Q: What surface does this 87-residue minibinder cover on its target, a bacterial B12-binding domain-containing protein?

Target: MDILKPLLAAGNVKNRGVVVLGTVKGDLHDIGKNLVGMMMKGKGLTVIDLGTDVPPARFVEQAIANNANIIACSALLTTTMKEMASVVKAVQDAGLQDTIKVMIGGAPVTESFKSTIGADRYTADAATAAEVALQLCQSA

Starting binder: GFFEFLNYELTRIERYLKPGELEKDVIGKLLMDQFSALAKVLREGGGDAEEALAIAKRIYDLFIQVKDEPGNRALFEKFLREYKAMQ

Folding the sequences together gives this model.
Amino acid sequence: MDILKPLLAAGNVKNRGVVVLGTVKGDLHDIGKNLVGMMMKGKGLTVIDLGTDVPPARFVEQAIANNANIIACSALLTTTMKEMASVVKAVQDAGLQDTIKVMIGGAPVTESFKSTIGADRYTADAATAAEVALQLCQSA
Amino acid sequence: GFFEFLNYELTRIERYLKPGELEKDVIGKLLMDQFSALAKVLREGGGDAEEALAIAKRIYDLFIQVKDEPGNRALFEKFLREYKAMQ
């Protein structure tokens, strides 16, 4: 990680993409989210970390404000993971589903849940989340 | 740096081993996530191998406290295979 940061900072390499990252409304757990953020930064992504207990509207507002390619949201409780559907809906209601991709992760989250709520990607770990996020930004 | 970050996060995970803080299957997934990130960084040449093994040992010591949860069995077996390969 450390050797990648100096190389990216020293060259003409532009930001490889912008990710808005947060833990969904009602959830205060950030351990997995923080690891995701760290791994994404190591790939050269700009991470706008909103912290925890983030309402769906805040994800969209910050994604617009920062010209984000990705909203990455996390949940660690089964009772809060439903808020991920609200984030997907908020992106759709804003008409941004074709320009902003929604990634989801967290211990209770599954590929099946991703499909059910219409999120764009599910990842099971932070290293994969960083790789997928970079791939999504490069394909845009 | 990254290893200091992991050590700090493992200390926070350790606090969740107290009853009522987090479900043990959630703790197992967090530990596996930490280990997978550590292993990837080490494979890419991003740190001291001795320090990485010390962190992996910390992860092992926490993981064994939750390994008997049914949801953690396969995850712990995967962890053990990869941990053994790291050494």

A: It covers a hydrophobic helical patch of target Ile31, Leu35, Met38 and Met39, along with neighboring loops and a charged rim. No binder here has been made or tested, and all structures and outcomes are computed.

Q: Each trial builds on the best design so far, the incumbent. Is Y16F with A37V likely to make the binder stickier?

A: No, likely less sticky, so the starting design stays. Binder position 16 still touches target His29 and Ile31, and position 37 target Leu35 and Met39, but binder Val26 loses target Leu76. Either the missing hydroxyl or valine's added bulk could be responsible.

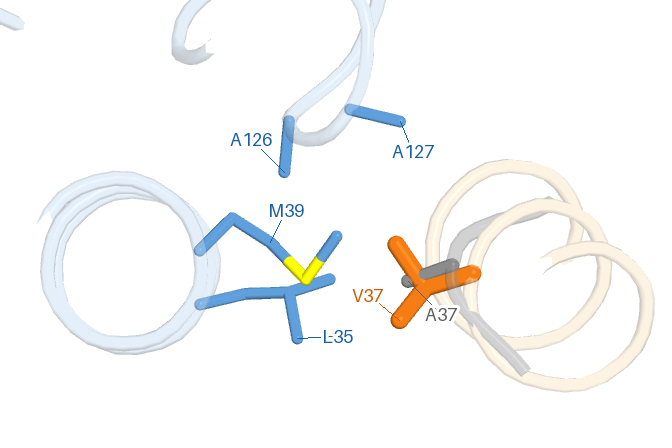
A37V, with the old side chain gray, the new one orange, and target Leu35, Met39, Ala126 and Ala127 blue. Throughout, dashed lines are the polar contacts of just the one model drawn; the text counts only contacts that most of the models share.

Q: Would a variant with G1S and K78R bind better or worse?

A: Better, by prediction, and both changes carry forward. Neither the binder's first residue nor position 78 in helix 4 steadily touches the target, before or after, so contacts don't explain the gain.

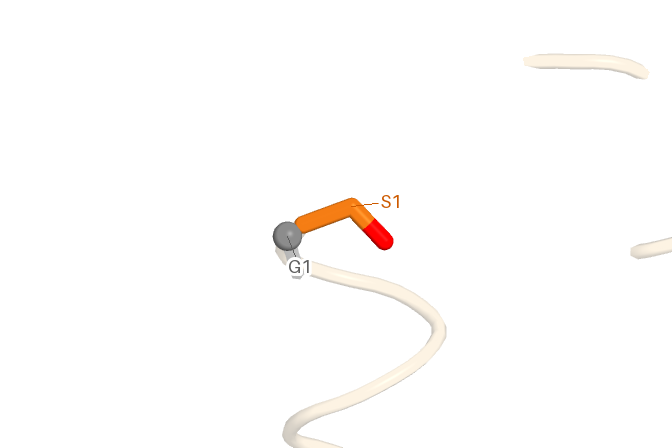
G1S, with no target residue close enough to draw.

Q: What is expected of L30K with Q34M?

A: Likely much weaker binding. In the incumbent's helix 2, Leu30 rests against target Leu76, and Gln34 grazes target Ile31 and Leu35. The variant cannot be placed reliably. Burying lysine's charge may be costly, but the changes aren't separated.

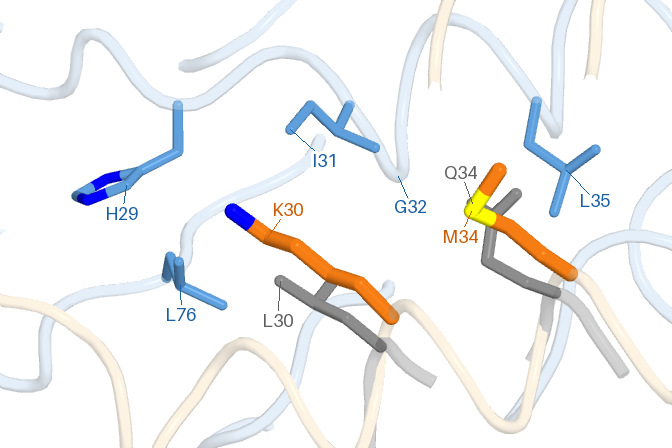
L30K and Q34M near target His29, Ile31, Gly32, Leu35 and Leu76.

Q: Is L30T with K40E likely to tighten the grip?

A: No, it likely loosens it. Binder position 30 trades target Leu76 for Ile31, and position 40 loses its salt bridge to target Glu131, which glutamate could repel. Binder Arg12 also leaves target Ile31, and binder Lys29 shifts its hydrogen bond from target Ala107 to Ala124.

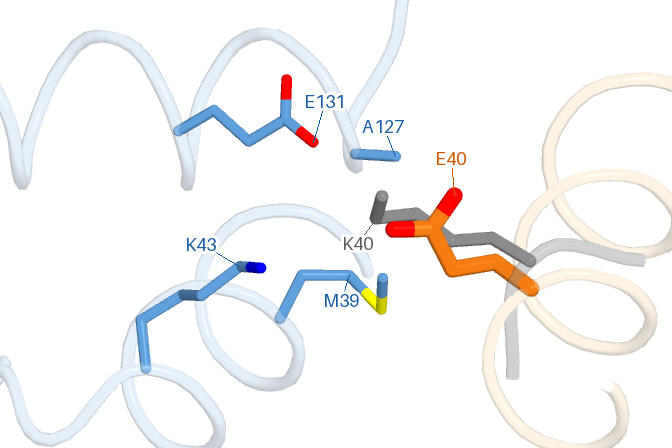
K40E near target Met39, Lys43, Ala127 and Glu131.

Q: Would D25E with S36T bind better or worse than the incumbent?

A: Better, as modelled, making this the new incumbent. In binder helix 2, position 25 still has no steady contact, while Thr36 newly brushes target Asp125. That is too little to explain the gain or credit either change.

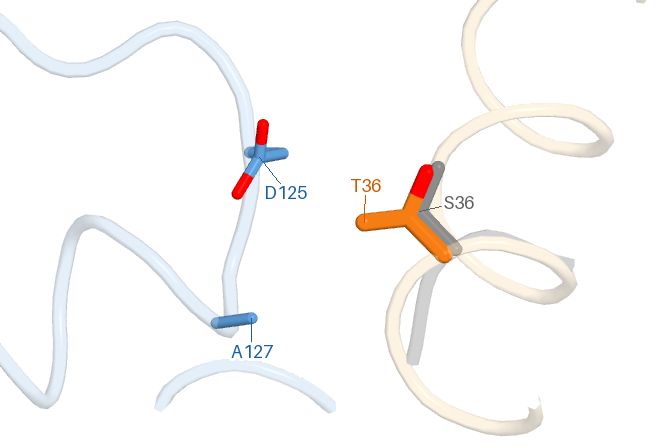
S36T near target Asp125 and Ala127.

Q: What is the expected outcome of E9Q?

A: Likely improved binding, and the change is kept. In binder helix 1, Glu9 only grazes target Ile31 and Asn34, whereas Gln9 lies against that isoleucine and hydrogen-bonds to its backbone. An amide can donate a hydrogen bond where a carboxylate cannot, which plausibly outweighs binder Phe2 losing target Leu35.

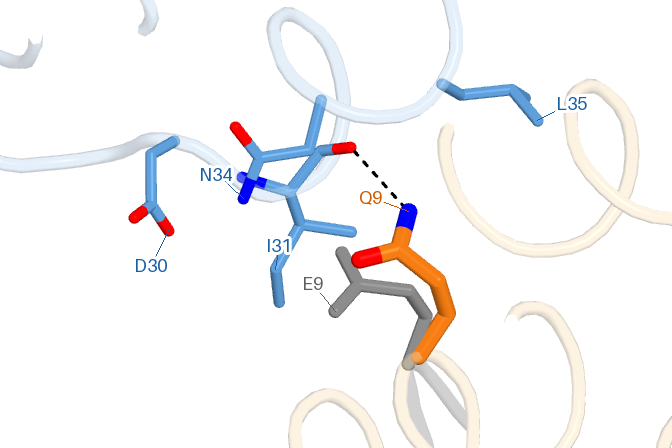
E9Q near target Asp30, Ile31, Asn34 and Leu35.

Q: Should F5Y with K29L make the binder stickier?

A: No, likely far less sticky. Binder Tyr5 keeps phenylalanine's contacts with target Asn34, Leu35 and Met38, adding a hydrogen bond to the asparagine's backbone. Binder Leu29 still touches target Ala107 but loses lysine's bond to its backbone. That loss, or burial of the new hydroxyl, may be the cost.

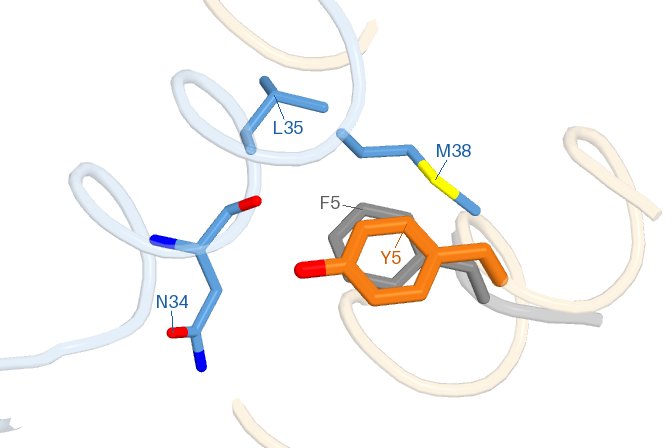
F5Y near target Asn34, Leu35 and Met38.

Q: Would L30V with D33L bind better or worse?

A: Far worse, by prediction, with no dependable placement. The incumbent's Leu30 only skims the target, but its Asp33 meets target Leu35 and Asp125 and hydrogen-bonds to the backbone of target Ala126. Leucine's side chain cannot make that bond, though either change could hurt.

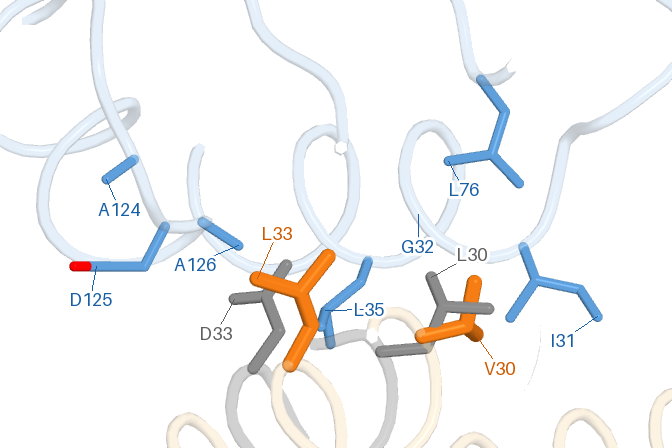
L30V and D33L near target Ile31, Leu35, Leu76, Asp125 and Ala126.

Q: What is the forecast for A49P with Y60Q?

A: Likely comparable binding, so the incumbent stays. Both positions lie in binder helix 3, without steady target contact in either version.

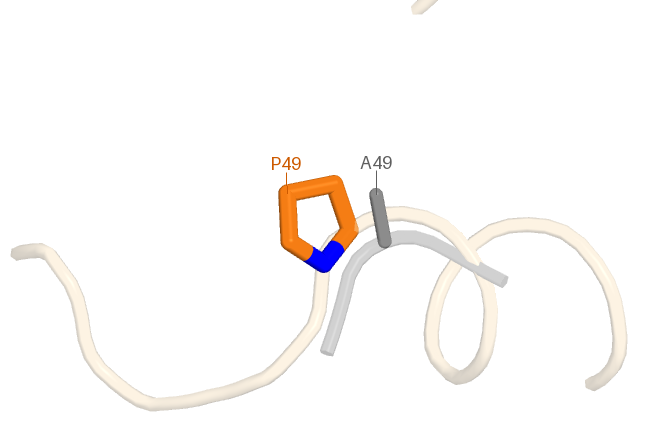
A49P, with no target residue near enough to show.

Q: Is L22Y with E44D likely to add stickiness?

A: No, binding is likely unchanged, and neither is kept. In a binder loop, Tyr22 touches target His29 and Leu76 as leucine does. Shortening binder Glu44 removes a close approach to the like-charged target Glu131, without net benefit for the pair.

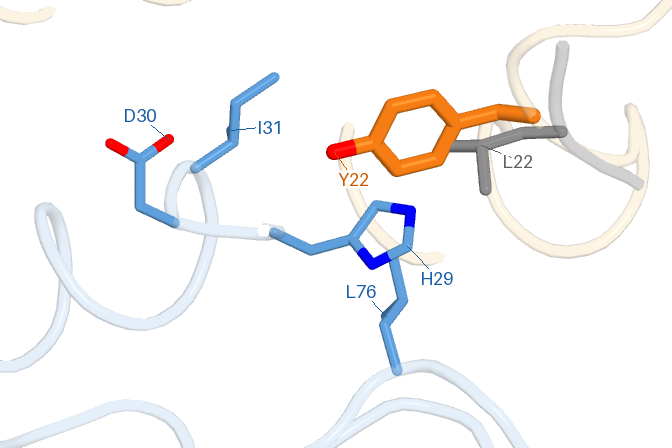
L22Y near target His29, Asp30, Ile31 and Leu76.

Q: Would R12V with I13V fare better or worse?

A: Predicted binding is far worse. Both valines in binder helix 1 still reach target Ile31, but arginine's salt bridge to target Asp30 disappears, and binder Leu22 loses target Leu76. The bridge is a plausible cause, although trimming isoleucine may contribute.

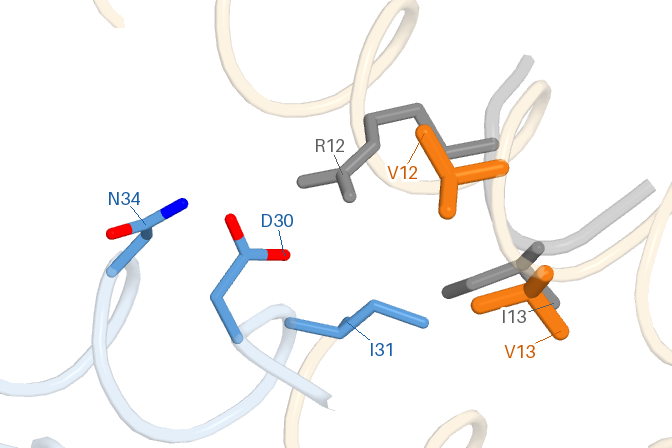
R12V and I13V near target Asp30, Ile31 and Asn34.

Q: What should I expect from L22R with D33F?

A: Likely severely impaired binding. Binder Arg22 gives up target His29 and Leu76, although binder Glu23 gains a hydrogen bond to that histidine. Binder Phe33 reaches further, onto target Gly32, Val36 and Ala124, but forfeits the backbone bond to target Ala126. Broader contact apparently cannot offset the losses.

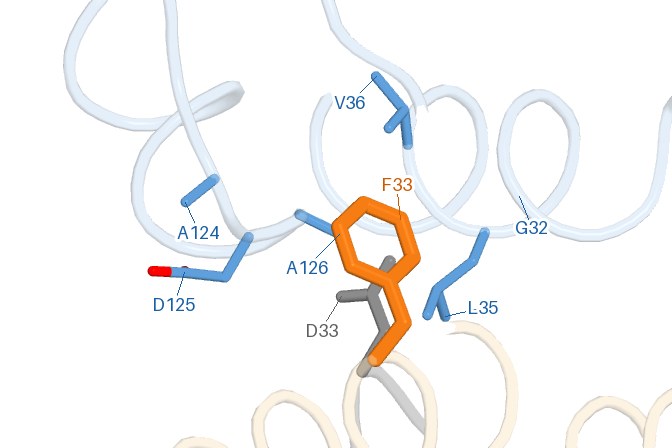
D33F near target Gly32, Leu35, Val36, Ala124, Asp125 and Ala126.

Q: Is D33L alone likely to make the binder stickier?

A: No, likely much less sticky. Binder Leu33 still meets target Leu35 and Asp125 and removes a like-charge pairing with the latter, but the bond to target Ala126 goes, and binder Val26 loses target Ala107. This suggests that the hydrogen bond is worth more than the repulsion costs.

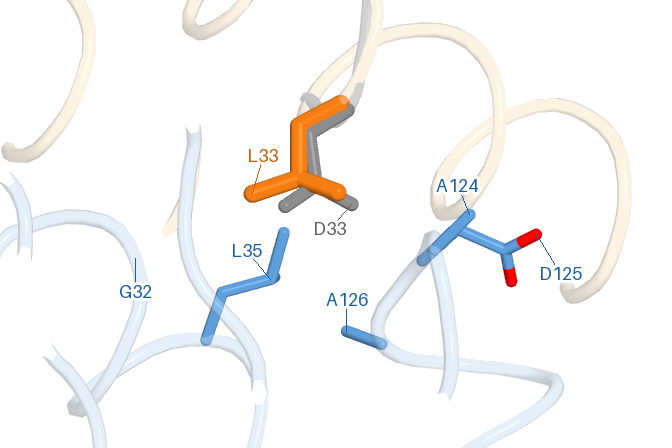
D33L near target Gly32, Leu35, Ala124, Asp125 and Ala126.

Q: Would Q9E with D33N bind better or worse?

A: Worse, as computed. Binder Asn33 preserves the bond to target Ala126, while binder Glu9 loses the one to target Ile31. Undoing the earlier gain could explain the decline, so asparagine's own effect remains uncertain.

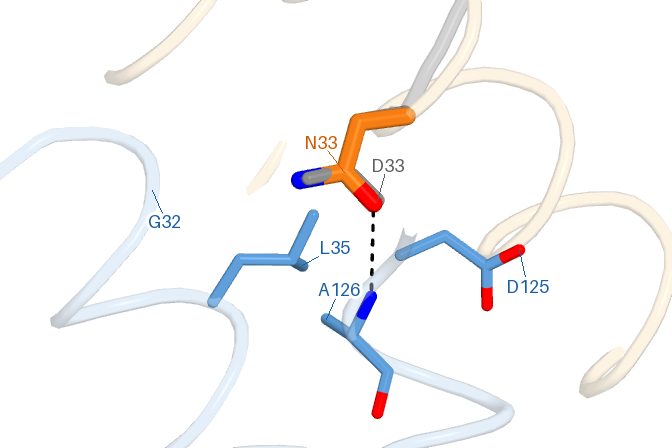
D33N near target Gly32, Leu35, Asp125 and Ala126.

Q: How is A37L expected to compare with the incumbent?

A: Likely far weaker, with no trustworthy bound arrangement. Binder Ala37 sits against target Leu35 and Met39, probably leaving no room for leucine. The earlier decline involving valine fits that reading.

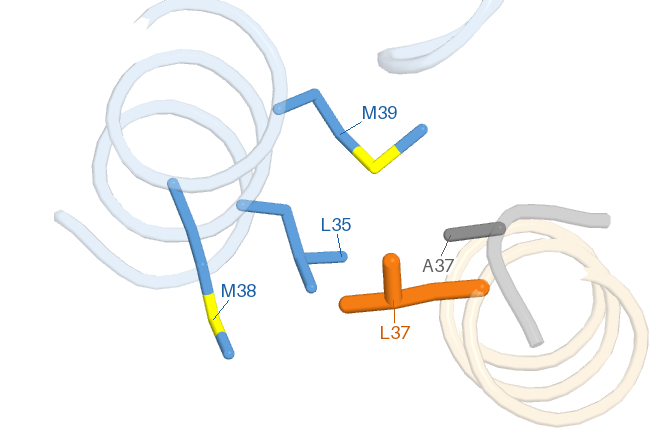
A37L near target Leu35, Met38 and Met39.

Q: Is Q9L with D33L likely to strengthen the hold?

A: No, it likely weakens it greatly, and the variant's position is uncertain. Neither leucine can reproduce the incumbent's side-chain hydrogen bonds to the backbones of target Ile31 and Ala126. D33L alone may suffice to explain this.

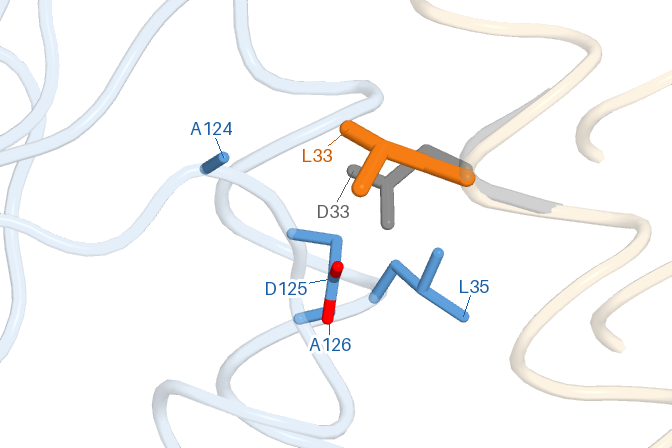
D33L, overlaid on the earlier design's pose, near target Leu35, Ala124, Asp125 and Ala126.

Q: Would Y8F bind better or worse?

A: Neither; predicted binding is about the same, so the incumbent stays. Position 8 in binder helix 1 makes no steady target contact with or without its hydroxyl.

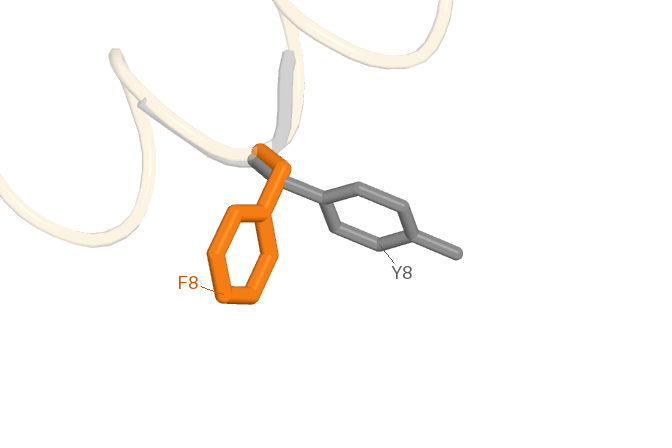
Y8F, with no target residue within drawing range.

Q: What is expected of V26K with K40H?

A: Likely impaired binding. Binder Lys26 retains target Leu76 but loses Ala107, and binder His40 exchanges the salt bridge with target Glu131 for a hydrogen bond to target Lys43. Binder Lys29 also moves from target Ala107 to Ala124, and binder Asp33 leaves target Leu35. Either change could be responsible.

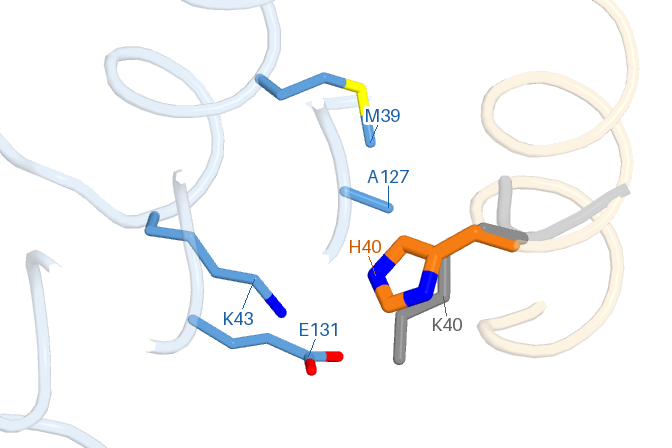
K40H near target Met39, Lys43, Ala127 and Glu131.

Q: Which design comes out best overall?

A: The one carrying G1S, E9Q, D25E, S36T and K78R. It is predicted to bind far better than the start, with a confidently modelled interface.

Final binder: SFFEFLNYQLTRIERYLKPGELEKEVIGKLLMDQFTALAKVLREGGGDAEEALAIAKRIYDLFIQVKDEPGNRALFERFLREYKAMQ

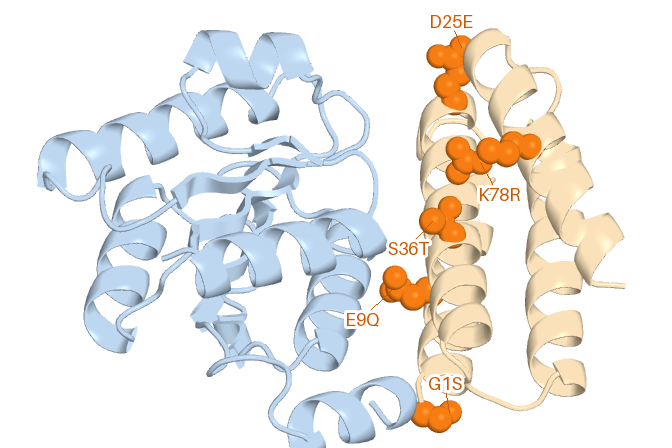
The final complex, with the target pale blue, the binder pale orange and side chains that differ from the start as orange spheres.

Q: What does this target want from a binder?

A: The predictions favor hydrophobic coverage anchored by well-placed polar groups. In binder helix 1, Phe2 and Phe5 cover the patch around target Met38, while Ile13 and Tyr16 cover target Ile31. Binder Leu22 and Val26 meet target Leu76, and binder Val41 and the small Ala37 meet target Met39.

Among polar residues, single changes support binder Gln9 and Asp33, both bonded to target backbone. Paired changes point more tentatively to binder Arg12 and Lys40, opposite target Asp30 and Glu131, and to binder Lys29 at the backbone of target Ala107.

The predictions discourage bulk at binder position 37, possibly charge at 22 or 30, and trading polar anchors for greasy side chains, even ones that touch more of the target.